The target is a GNAT family N-acetyltransferase.

Target sequence: MFIRSERLFLRPGWPEDWQELLARIADESVVKNLAKVPWPYTAEDARWFASQPQHPRCPHFFVTLPSSSEPAKIIGCVGLGEDEGEVELGYWFSRDYWGHGYATEAARAVLRLAKVLGHRELVAGHFIDNPASGAVLRKAGFTPTGKLRRRFSLSRGYETQSVEHRIVLGEPSDCDGGGDDDLAPMRAA

Starting binder: MKIKTVKDLKKYLEENKEELGEDYKFFLENAILILADSKAKILESEFISKKGFEIINKAIAEYLKSK

Backbone model:
């Protein structure tokens, strides 16, 4: 399954993407915003993630930026995963691609897919020291719940506060997307 | 190459039909959705090859330049 947005083409990962994935995510300023991504981020981590199968109810996408003069660049990831019985939207973008509205565009694209897949409700969160991610979530249509959730950050090595958001889409969800690792790089950026 | 319309895209796909292989039919059938520049468009594919993906992305990039 693929998503064409205004500027972006969202596609499943291929195993050979691991080198470009590593180049885009191996930045402490990116990884510190993600709950389940280690630091340092290794080639083994990249090879593992690029080889993960798609779950039909909770897919994840490499975000690509089309180019006529070179192969389309991977600029980030966006997707759905299961966390504590809820379906969560997560994303990250390489630092070079921040401030262009790409995260909001990608989030909106996946929200449209989530509704088509029959998800009634999604959650998302961001660490309290990453308010830019909150702005992205609100622009995409999430509403803050008013709750803070303590969440362990693998890269930081400690728990910190996450600002919780929620969006209602419609029909009840029955996604069973599996373990923690299927969205590790896709937690809020 | 210049891609300004769906007709331009369909011509480009025909010119690349051999390299596209099985992807040709999918891209041809979805040409309107591929070039739509409003809301996100969901493309349900059984398969898109890496080569087919690179060919279609060149066309998308040329279309975006023309706007």
């Amino acid at each position: 399954m693929f998503i064409r947005s205004e500027r972006l083409f969202l596609r499943p990962g291929w195993p050979e993407d691991w080198q470009e994935l590593l180049a885009r995510i191996a930045d402490e300023s990116v990884v510190k915003n993600l709950a389940k991504v280690p630091w340092p981020y290794t080639a083994e981590d990249a090879r593992w993630f690029a080889s993960q199968p798609q779950h039909p109810r909770c897919p994840h996408f490499f975000v690509t930026l089309p180019s006529s003069s070179e192969p389309a660049k991977i600029i980030g990831c966006v997707g759905l995963g299961e966390d504590e019985g809820e379906v969560e939207l997560g994303y990250w973008f390489s630092r070079d691609y921040w401030g262009h509205g790409y995260a909001t565009e990608a989030a909106r694209a996946v929200l449209r897919l989530a509704k088509v897949l029959g998800h009634r409700e999604l959650v998302a969160g961001h660490f309290i020291d990453n308010p830019a991610s909150g702005a992205v979530l609100r622009k995409a249509g999430f509403t803050p719940t008013g709750k803070l959730r303590r969440r362990f950050s693998l890269s930081r090595g400690y728990e910190t506060q996450s600002v919780e958001h929620r969006i209602v889409l419609g029909e009840p969800s029955d996604c069973d997307g599996g373990g923690d690792d299927d969205l590790a790089p896709m937690r809020a950026a | 190459m210049k891609i300004k319309t769906v007709k331009d895209l369909k011509k480009y796909l025909e010119e690349n039909k051999e390299e596209l292989g099985e992807d040709y039919k999918f891209f041809l059938e979805n040409a309107i959705l591929i070039l739509a520049d409003s809301k996100a468009k969901i493309l349900e594919s059984e398969f898109i090859s890496k080569k087919g993906f690179e060919i279609i992305n060149k066309a998308i990039a040329e279309y975006l330049k023309s706007k």

All structures and outcomes here are computed predictions, not measurements.

## Trial 1

Do L43V, F53W, I60V and E62K together tend to improve or spoil predicted binding? They spoil it badly, leaving no reliable pose. In the reference, here the starting binder, Leu43 pairs its backbone with target Phe2, Phe53 and Ile60 share target Phe9, and Glu62 hydrogen-bonds to target Ser68. The valines may underfill their sites, or tryptophan may crowd its own.

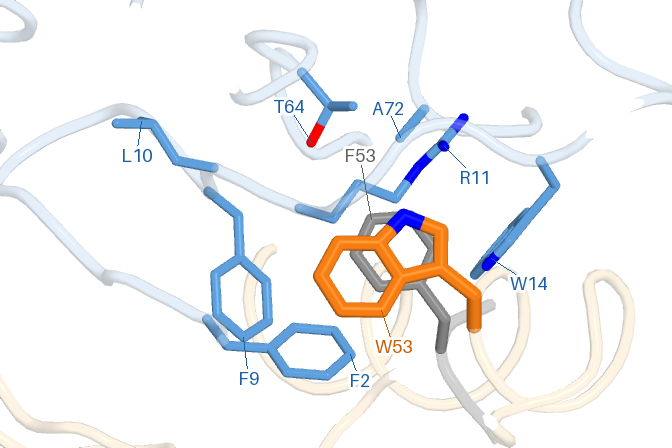
F53W near target Phe9, Arg11 and Trp14, with the old side chain gray, the new one orange and target residues blue. These views use one predicted model apiece and draw its polar contacts as dashes; the text goes by what most predictions agree on, which may be fewer bonds.

## Trial 2

Which is predicted to bind more tightly, the reference or a variant with A40E, I48Q, F53W and K58R? The reference, by far; the variant cannot be placed with confidence. Binder Ala40 lies against target Ala109 and Ile48 against target Phe2, nonpolar contacts that polar replacements may suit poorly. F53W recurs, though again among other mutations.

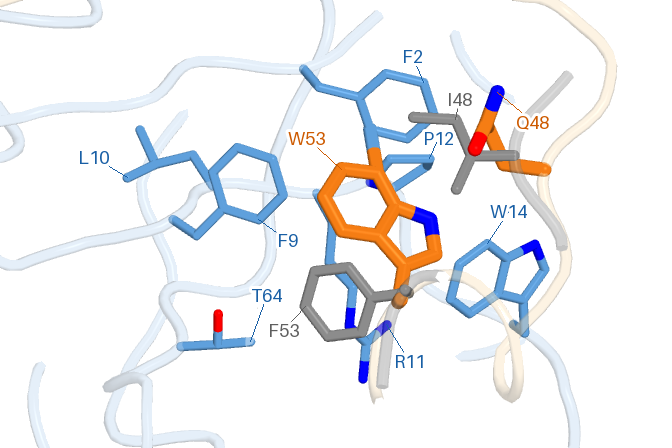
F53W and I48Q with target Phe2, Phe9, Arg11 and Trp14.

## Trial 3

Is the binder improved by K41R, K50F, A61I and K65Y? It appears not: predicted binding worsens sharply, and the pose becomes uncertain. The binder's small Ala61 nestles against the target's Pro66–Ser68 loop, while Lys65 hydrogen-bonds to that serine. Bulkier replacements might push the helix away, although the other mutations could also contribute.

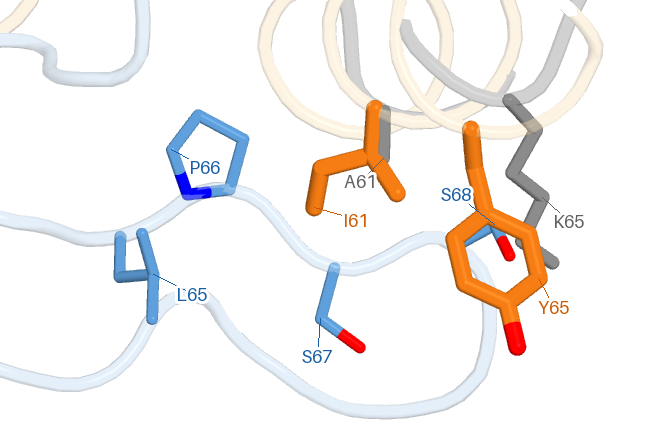
A61I and K65Y near target Pro66, Ser67 and Ser68, with the variant laid onto the reference pose.

## Trial 4

Is modelled binding tighter or looser after I34L, K41V, L43Q and I60L? Looser. Binder Leu34 gains contact with target Phe9, but Gln43 loses the leucine's packing and backbone bond, and Leu60 no longer packs against target Arg4. The backbone at binder position 41 now pairs with target Phe2 instead of Arg4, suggesting that the binder's strand has slipped along the target's.

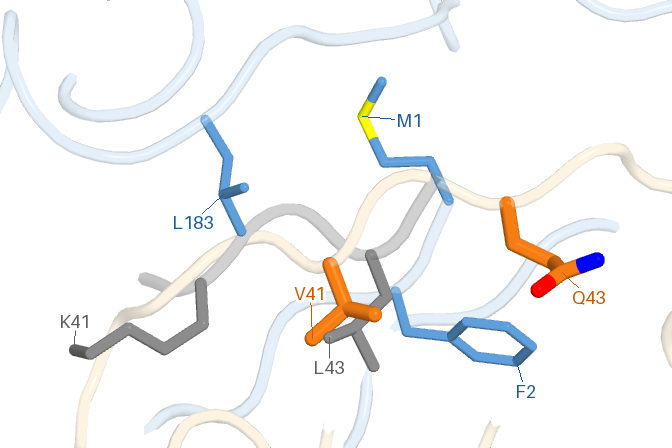
K41V and L43Q near target Met1 and Phe2, with the old binder laid onto the new pose.

## Trial 5

Do L33D and S49W help or harm predicted binding? They harm it greatly, and no dependable pose emerges. Binder Leu33 only grazes target Arg4, as Ser49 does target Trp14, so the contacts offer little explanation. Replacing a helical leucine with a charged aspartate might unsettle the binder's own fold.

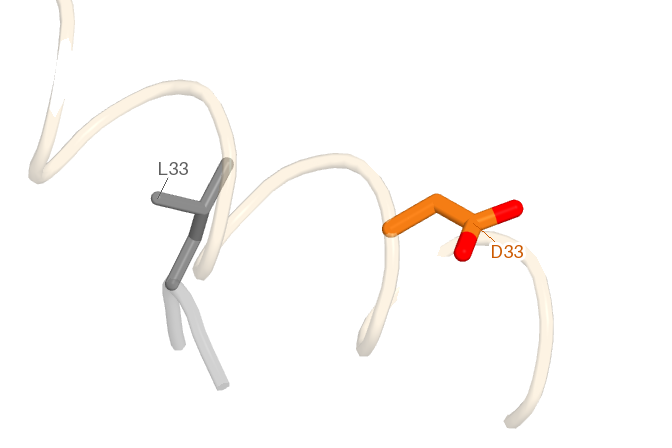
L33D, with the variant laid onto the reference pose and no target residue close enough to draw.

## Trial 6

Compare the A40E, I48K, K50I, I60L variant with the reference: which should bind more tightly? The reference is strongly favored, and the variant's placement is unresolved. Binder Ala40 hydrogen-bonds through its backbone to target Arg112, so glutamate might seem a natural partner, but it may not fit beside target Ala109. Lys48 also brings charge to a site that packs against target Phe2.

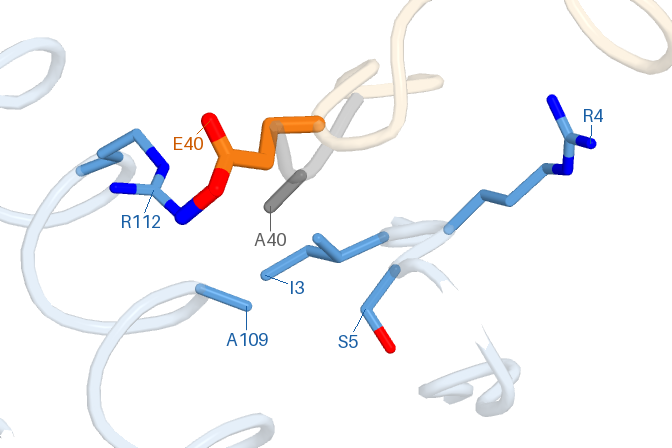
A40E near target Ser5, Ala109 and Arg112.

## Trial 7

Do S45Y, I48V, I60Y and A61V make a better binder? Apparently not; the prediction is far worse, with no trustworthy pose. Binder Ser45 and Ile48 both rest on target Phe2, while Ile60 and Ala61 meet target Pro66. Three of these side chains grow and one shrinks, plausibly upsetting the fit at both patches.

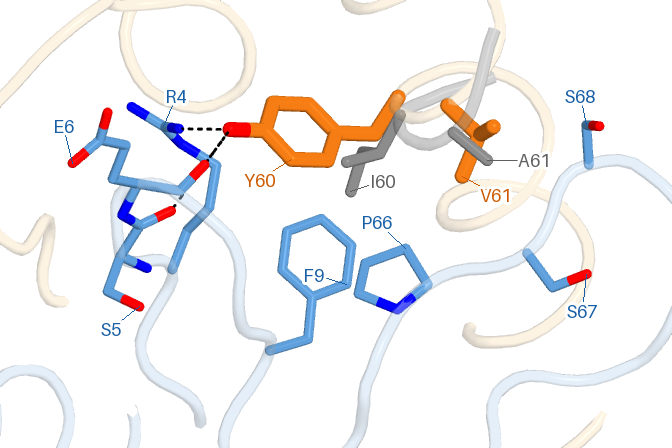
I60Y and A61V near target Arg4, Phe9, Pro66 and Ser68.

## Trial 8

Tighter or looser predicted binding after L33Q, K50T, E54I and I60Q? Much looser, without a settled pose. Binder Ile60 packs among target Arg4, Phe9 and Pro66, where glutamine's amide may lack hydrogen-bonding partners. Threonine at binder position 50 may also fall short of target Trp14, which the lysine lies against.

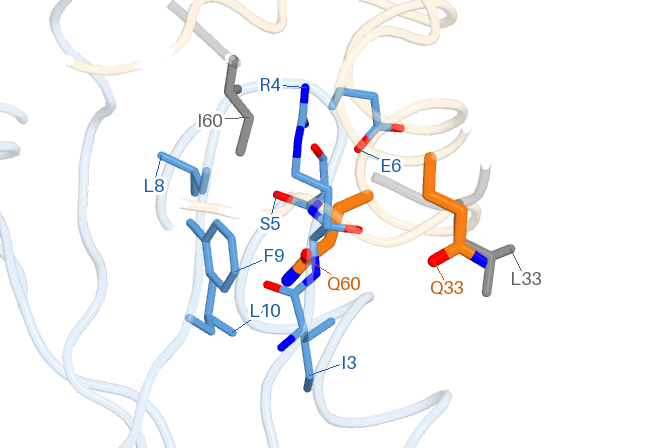
I60Q and L33Q near target Arg4 and Phe9, with the variant laid onto the reference pose.

## Trial 9

Do A36P and K41E tend to improve or spoil modelled binding? They improve it, and both are carried forward in the new reference. Binder Pro36 packs against target Arg4, where alanine made no lasting contact, and may stiffen its loop. Glu41 keeps the backbone bond to that arginine but gives up lysine's packing. Removing a positive charge beside arginine could help, although no salt bridge appears and neither mutation is tested alone.

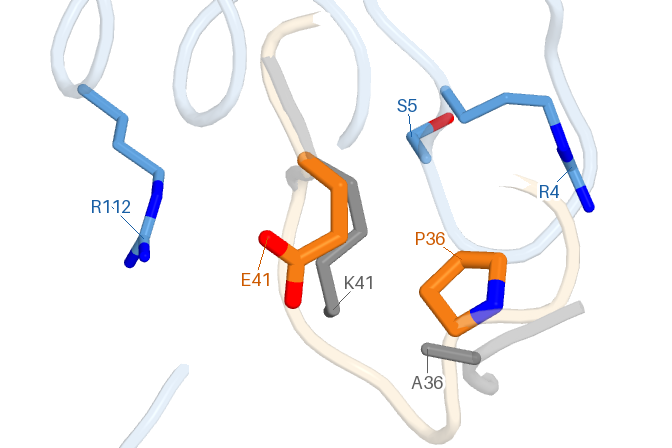
K41E and A36P near target Arg4, Ser5 and Arg112.

## Trial 10

Which has the stronger predicted binding, the new reference or its I42Y, L43F, F53I, E62L variant? The reference, by a wide margin; the variant finds no convincing pose. Binder Ile42 fits against target Met1, Arg112, Leu113 and Val116, and Leu43 against target Phe2 and Phe9. Aromatic rings may be too bulky for this strand, while Ile53 lacks phenylalanine's broad face and Leu62 cannot make glutamate's bond to target Ser68.

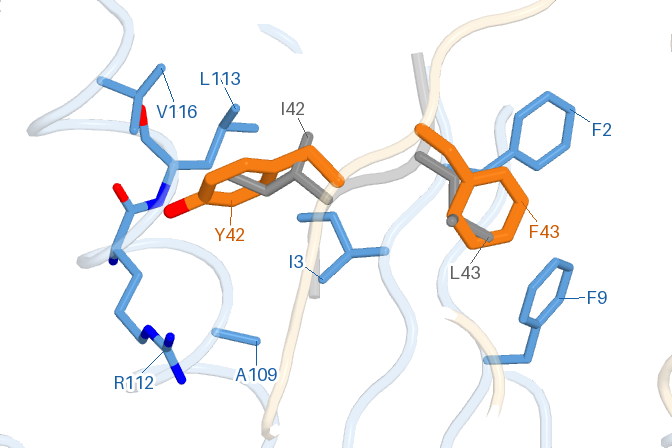
I42Y and L43F near target Phe2, Phe9, Leu113 and Val116.

## Trial 11

Is the binder improved by I34L, E44P, F47Y and K50R? It appears so: the predicted gain is large, and all four enter the reference. Binder Arg50 still lies against target Trp14 and adds a salt bridge to target Asp17. Leu34 reaches target Phe9, as it did in trial 4, where the accompanying mutations may have masked a benefit. Pro44 and Tyr47 make little or no contact. Elsewhere, binder Pro36 and Ala40 gain packing on target Ser5, while Ser45 eases off target Phe2. The salt bridge and added packing are plausible causes, but their shares are unknown.

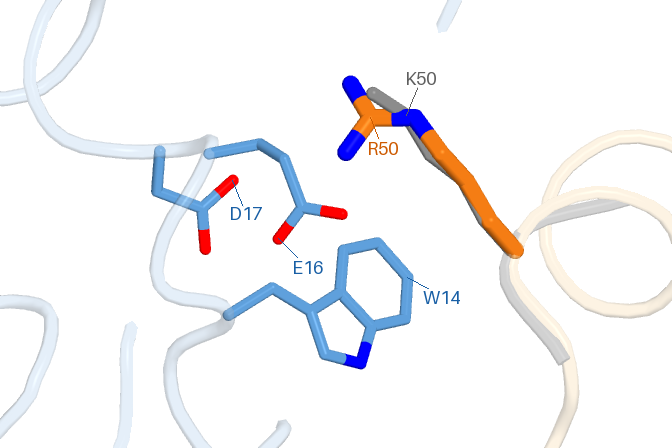
K50R near target Trp14, Glu16 and Asp17.

## Trial 12

Is binding expected to tighten or loosen with D37Y, K39I, F53A and L64Q? It loosens greatly. Binder Phe53 spans target Phe9, Arg11, Trp14 and Thr64, whereas alanine retains only the tryptophan, probably leaving a hollow. Binder Leu34 also loses target Phe9. Gln64 adds a hydrogen bond to the backbone of target Glu6, evidently too little to compensate, and Tyr37 and Ile39 scarcely engage the target.

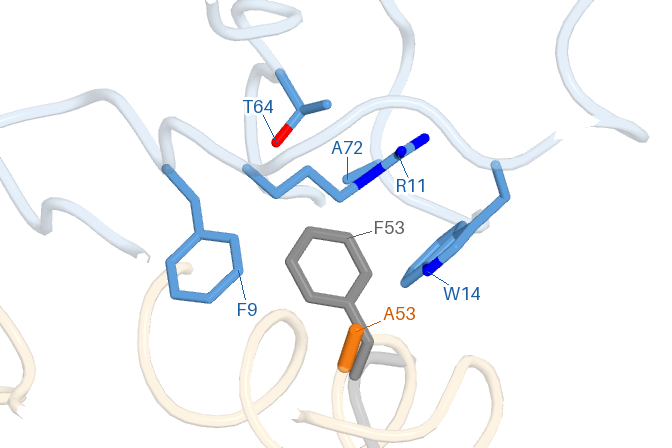
F53A near target Phe9, Arg11, Trp14 and Thr64.

## Trial 13

Do Y47L, F53A, K58T and I60D strengthen or weaken predicted binding? They weaken it severely, and the pose is no longer credible. Beyond losing the Phe53 ring, the binder trades Ile60 for a charged aspartate. Target Arg4 is nearby, but target Phe9 and Pro66 make this a largely nonpolar site, where burying a carboxylate is probably costly.

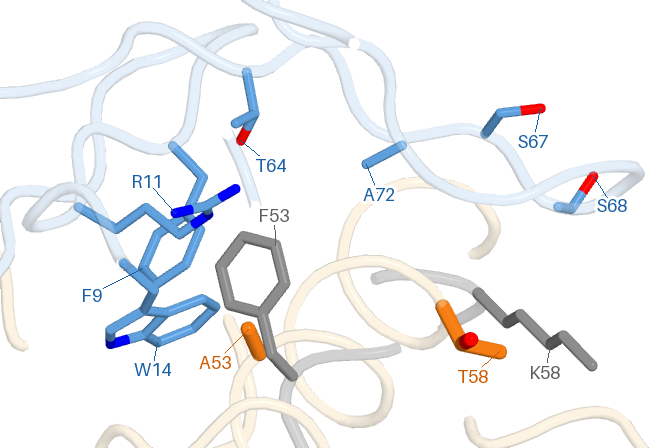
F53A and K58T near target Phe9, Trp14, Thr64 and Ser68.

## Trial 14

Compare the S45V, I48Y variant with the reference: which is modelled to bind more tightly? The reference, by far. Yet binder Val45 gains a backbone bond to target Met1, and Tyr48 reaches target Trp14 as well as Phe2. Meanwhile, binder Leu43 loses target Phe9, and Arg50 comes near the like-charged target Arg11. These shifts may outweigh the gains, though they do not readily explain so large a drop.

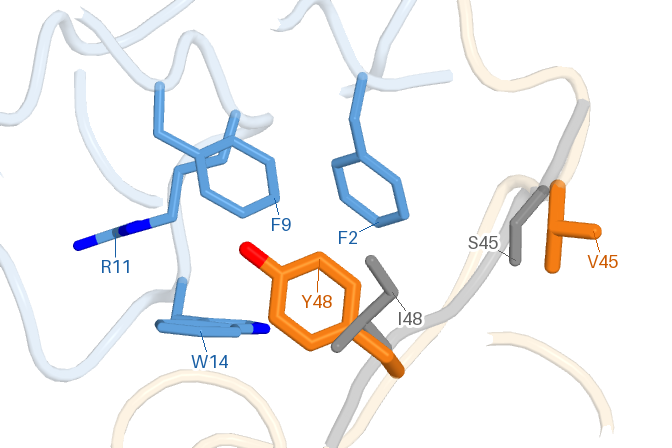
I48Y and S45V near target Phe2, Phe9, Arg11 and Trp14.

## Trial 15

Do D37H and R50I improve the binder? It appears not; predicted binding falls steeply. Binder Ile50 preserves packing on target Trp14 but cannot form the salt bridge to target Asp17, supporting a role for that charge pair. D37H may share responsibility: histidine only brushes the target, yet the nearby backbone gains bonds to target Arg4, while binder Ile60 and Leu64 lose their packing on target Arg4 and Arg7, respectively.

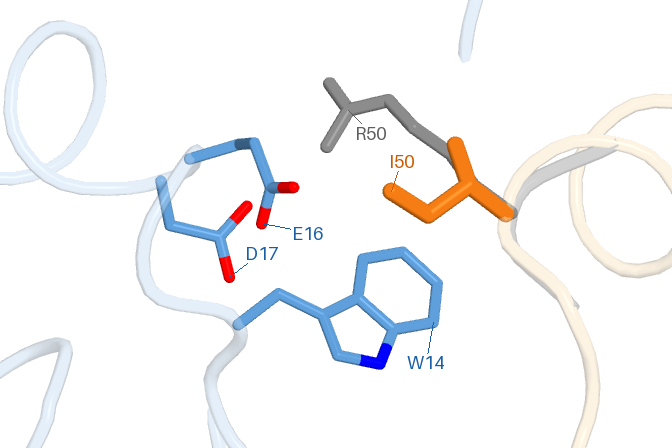
R50I near target Trp14, Glu16 and Asp17.

## What the target wants

The best design overall comes from trial 11 and carries I34L, A36P, K41E, E44P, F47Y and K50R. It is predicted to bind far better than the starting binder, with a confidently modelled interface.

Final binder: MKIKTVKDLKKYLEENKEELGEDYKFFLENAILLLPDSKAEILPSEYISRKGFEIINKAIAEYLKSK

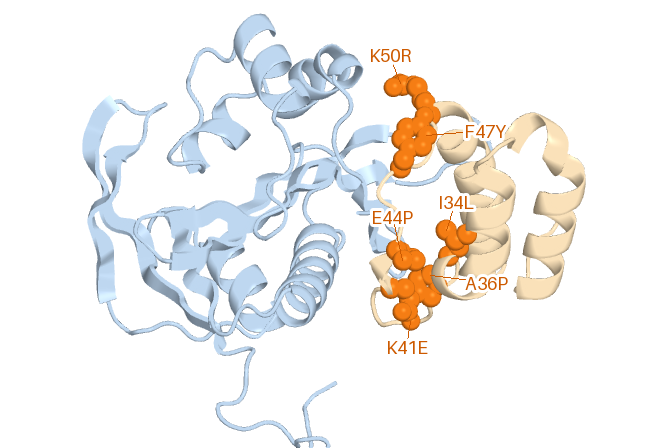
The whole final complex, with the target pale blue, the binder pale orange and side chains that differ from the start as orange spheres.

The predictions favor a binder strand whose backbone pairs with target Arg4 and Phe2 through Glu41 and Leu43. Around it, they favor a small Ala40 against target Ala109, aliphatic Ile42 against target Leu113 and Val116, and Ile48 on target Phe2. Binder Pro36 adds packing on target Arg4 and Ser5.

Target Phe9 is the nonpolar hub, met by binder Leu34, Leu43, Phe53 and Ile60. At the rim, the models favor a long, positive side chain at binder position 50 to cover target Trp14 and reach Asp17. They also retain a small Ala61 against the target's Pro66–Ser68 loop, with polar Glu62 and Lys65 bonding to that serine.

Because mutations always come in groups, these preferences are inferences. The predictions discourage resizing or adding polarity at binder positions 43, 48, 53 and 60, adding bulk at 40, 42 or 61, and removing the charge at 50.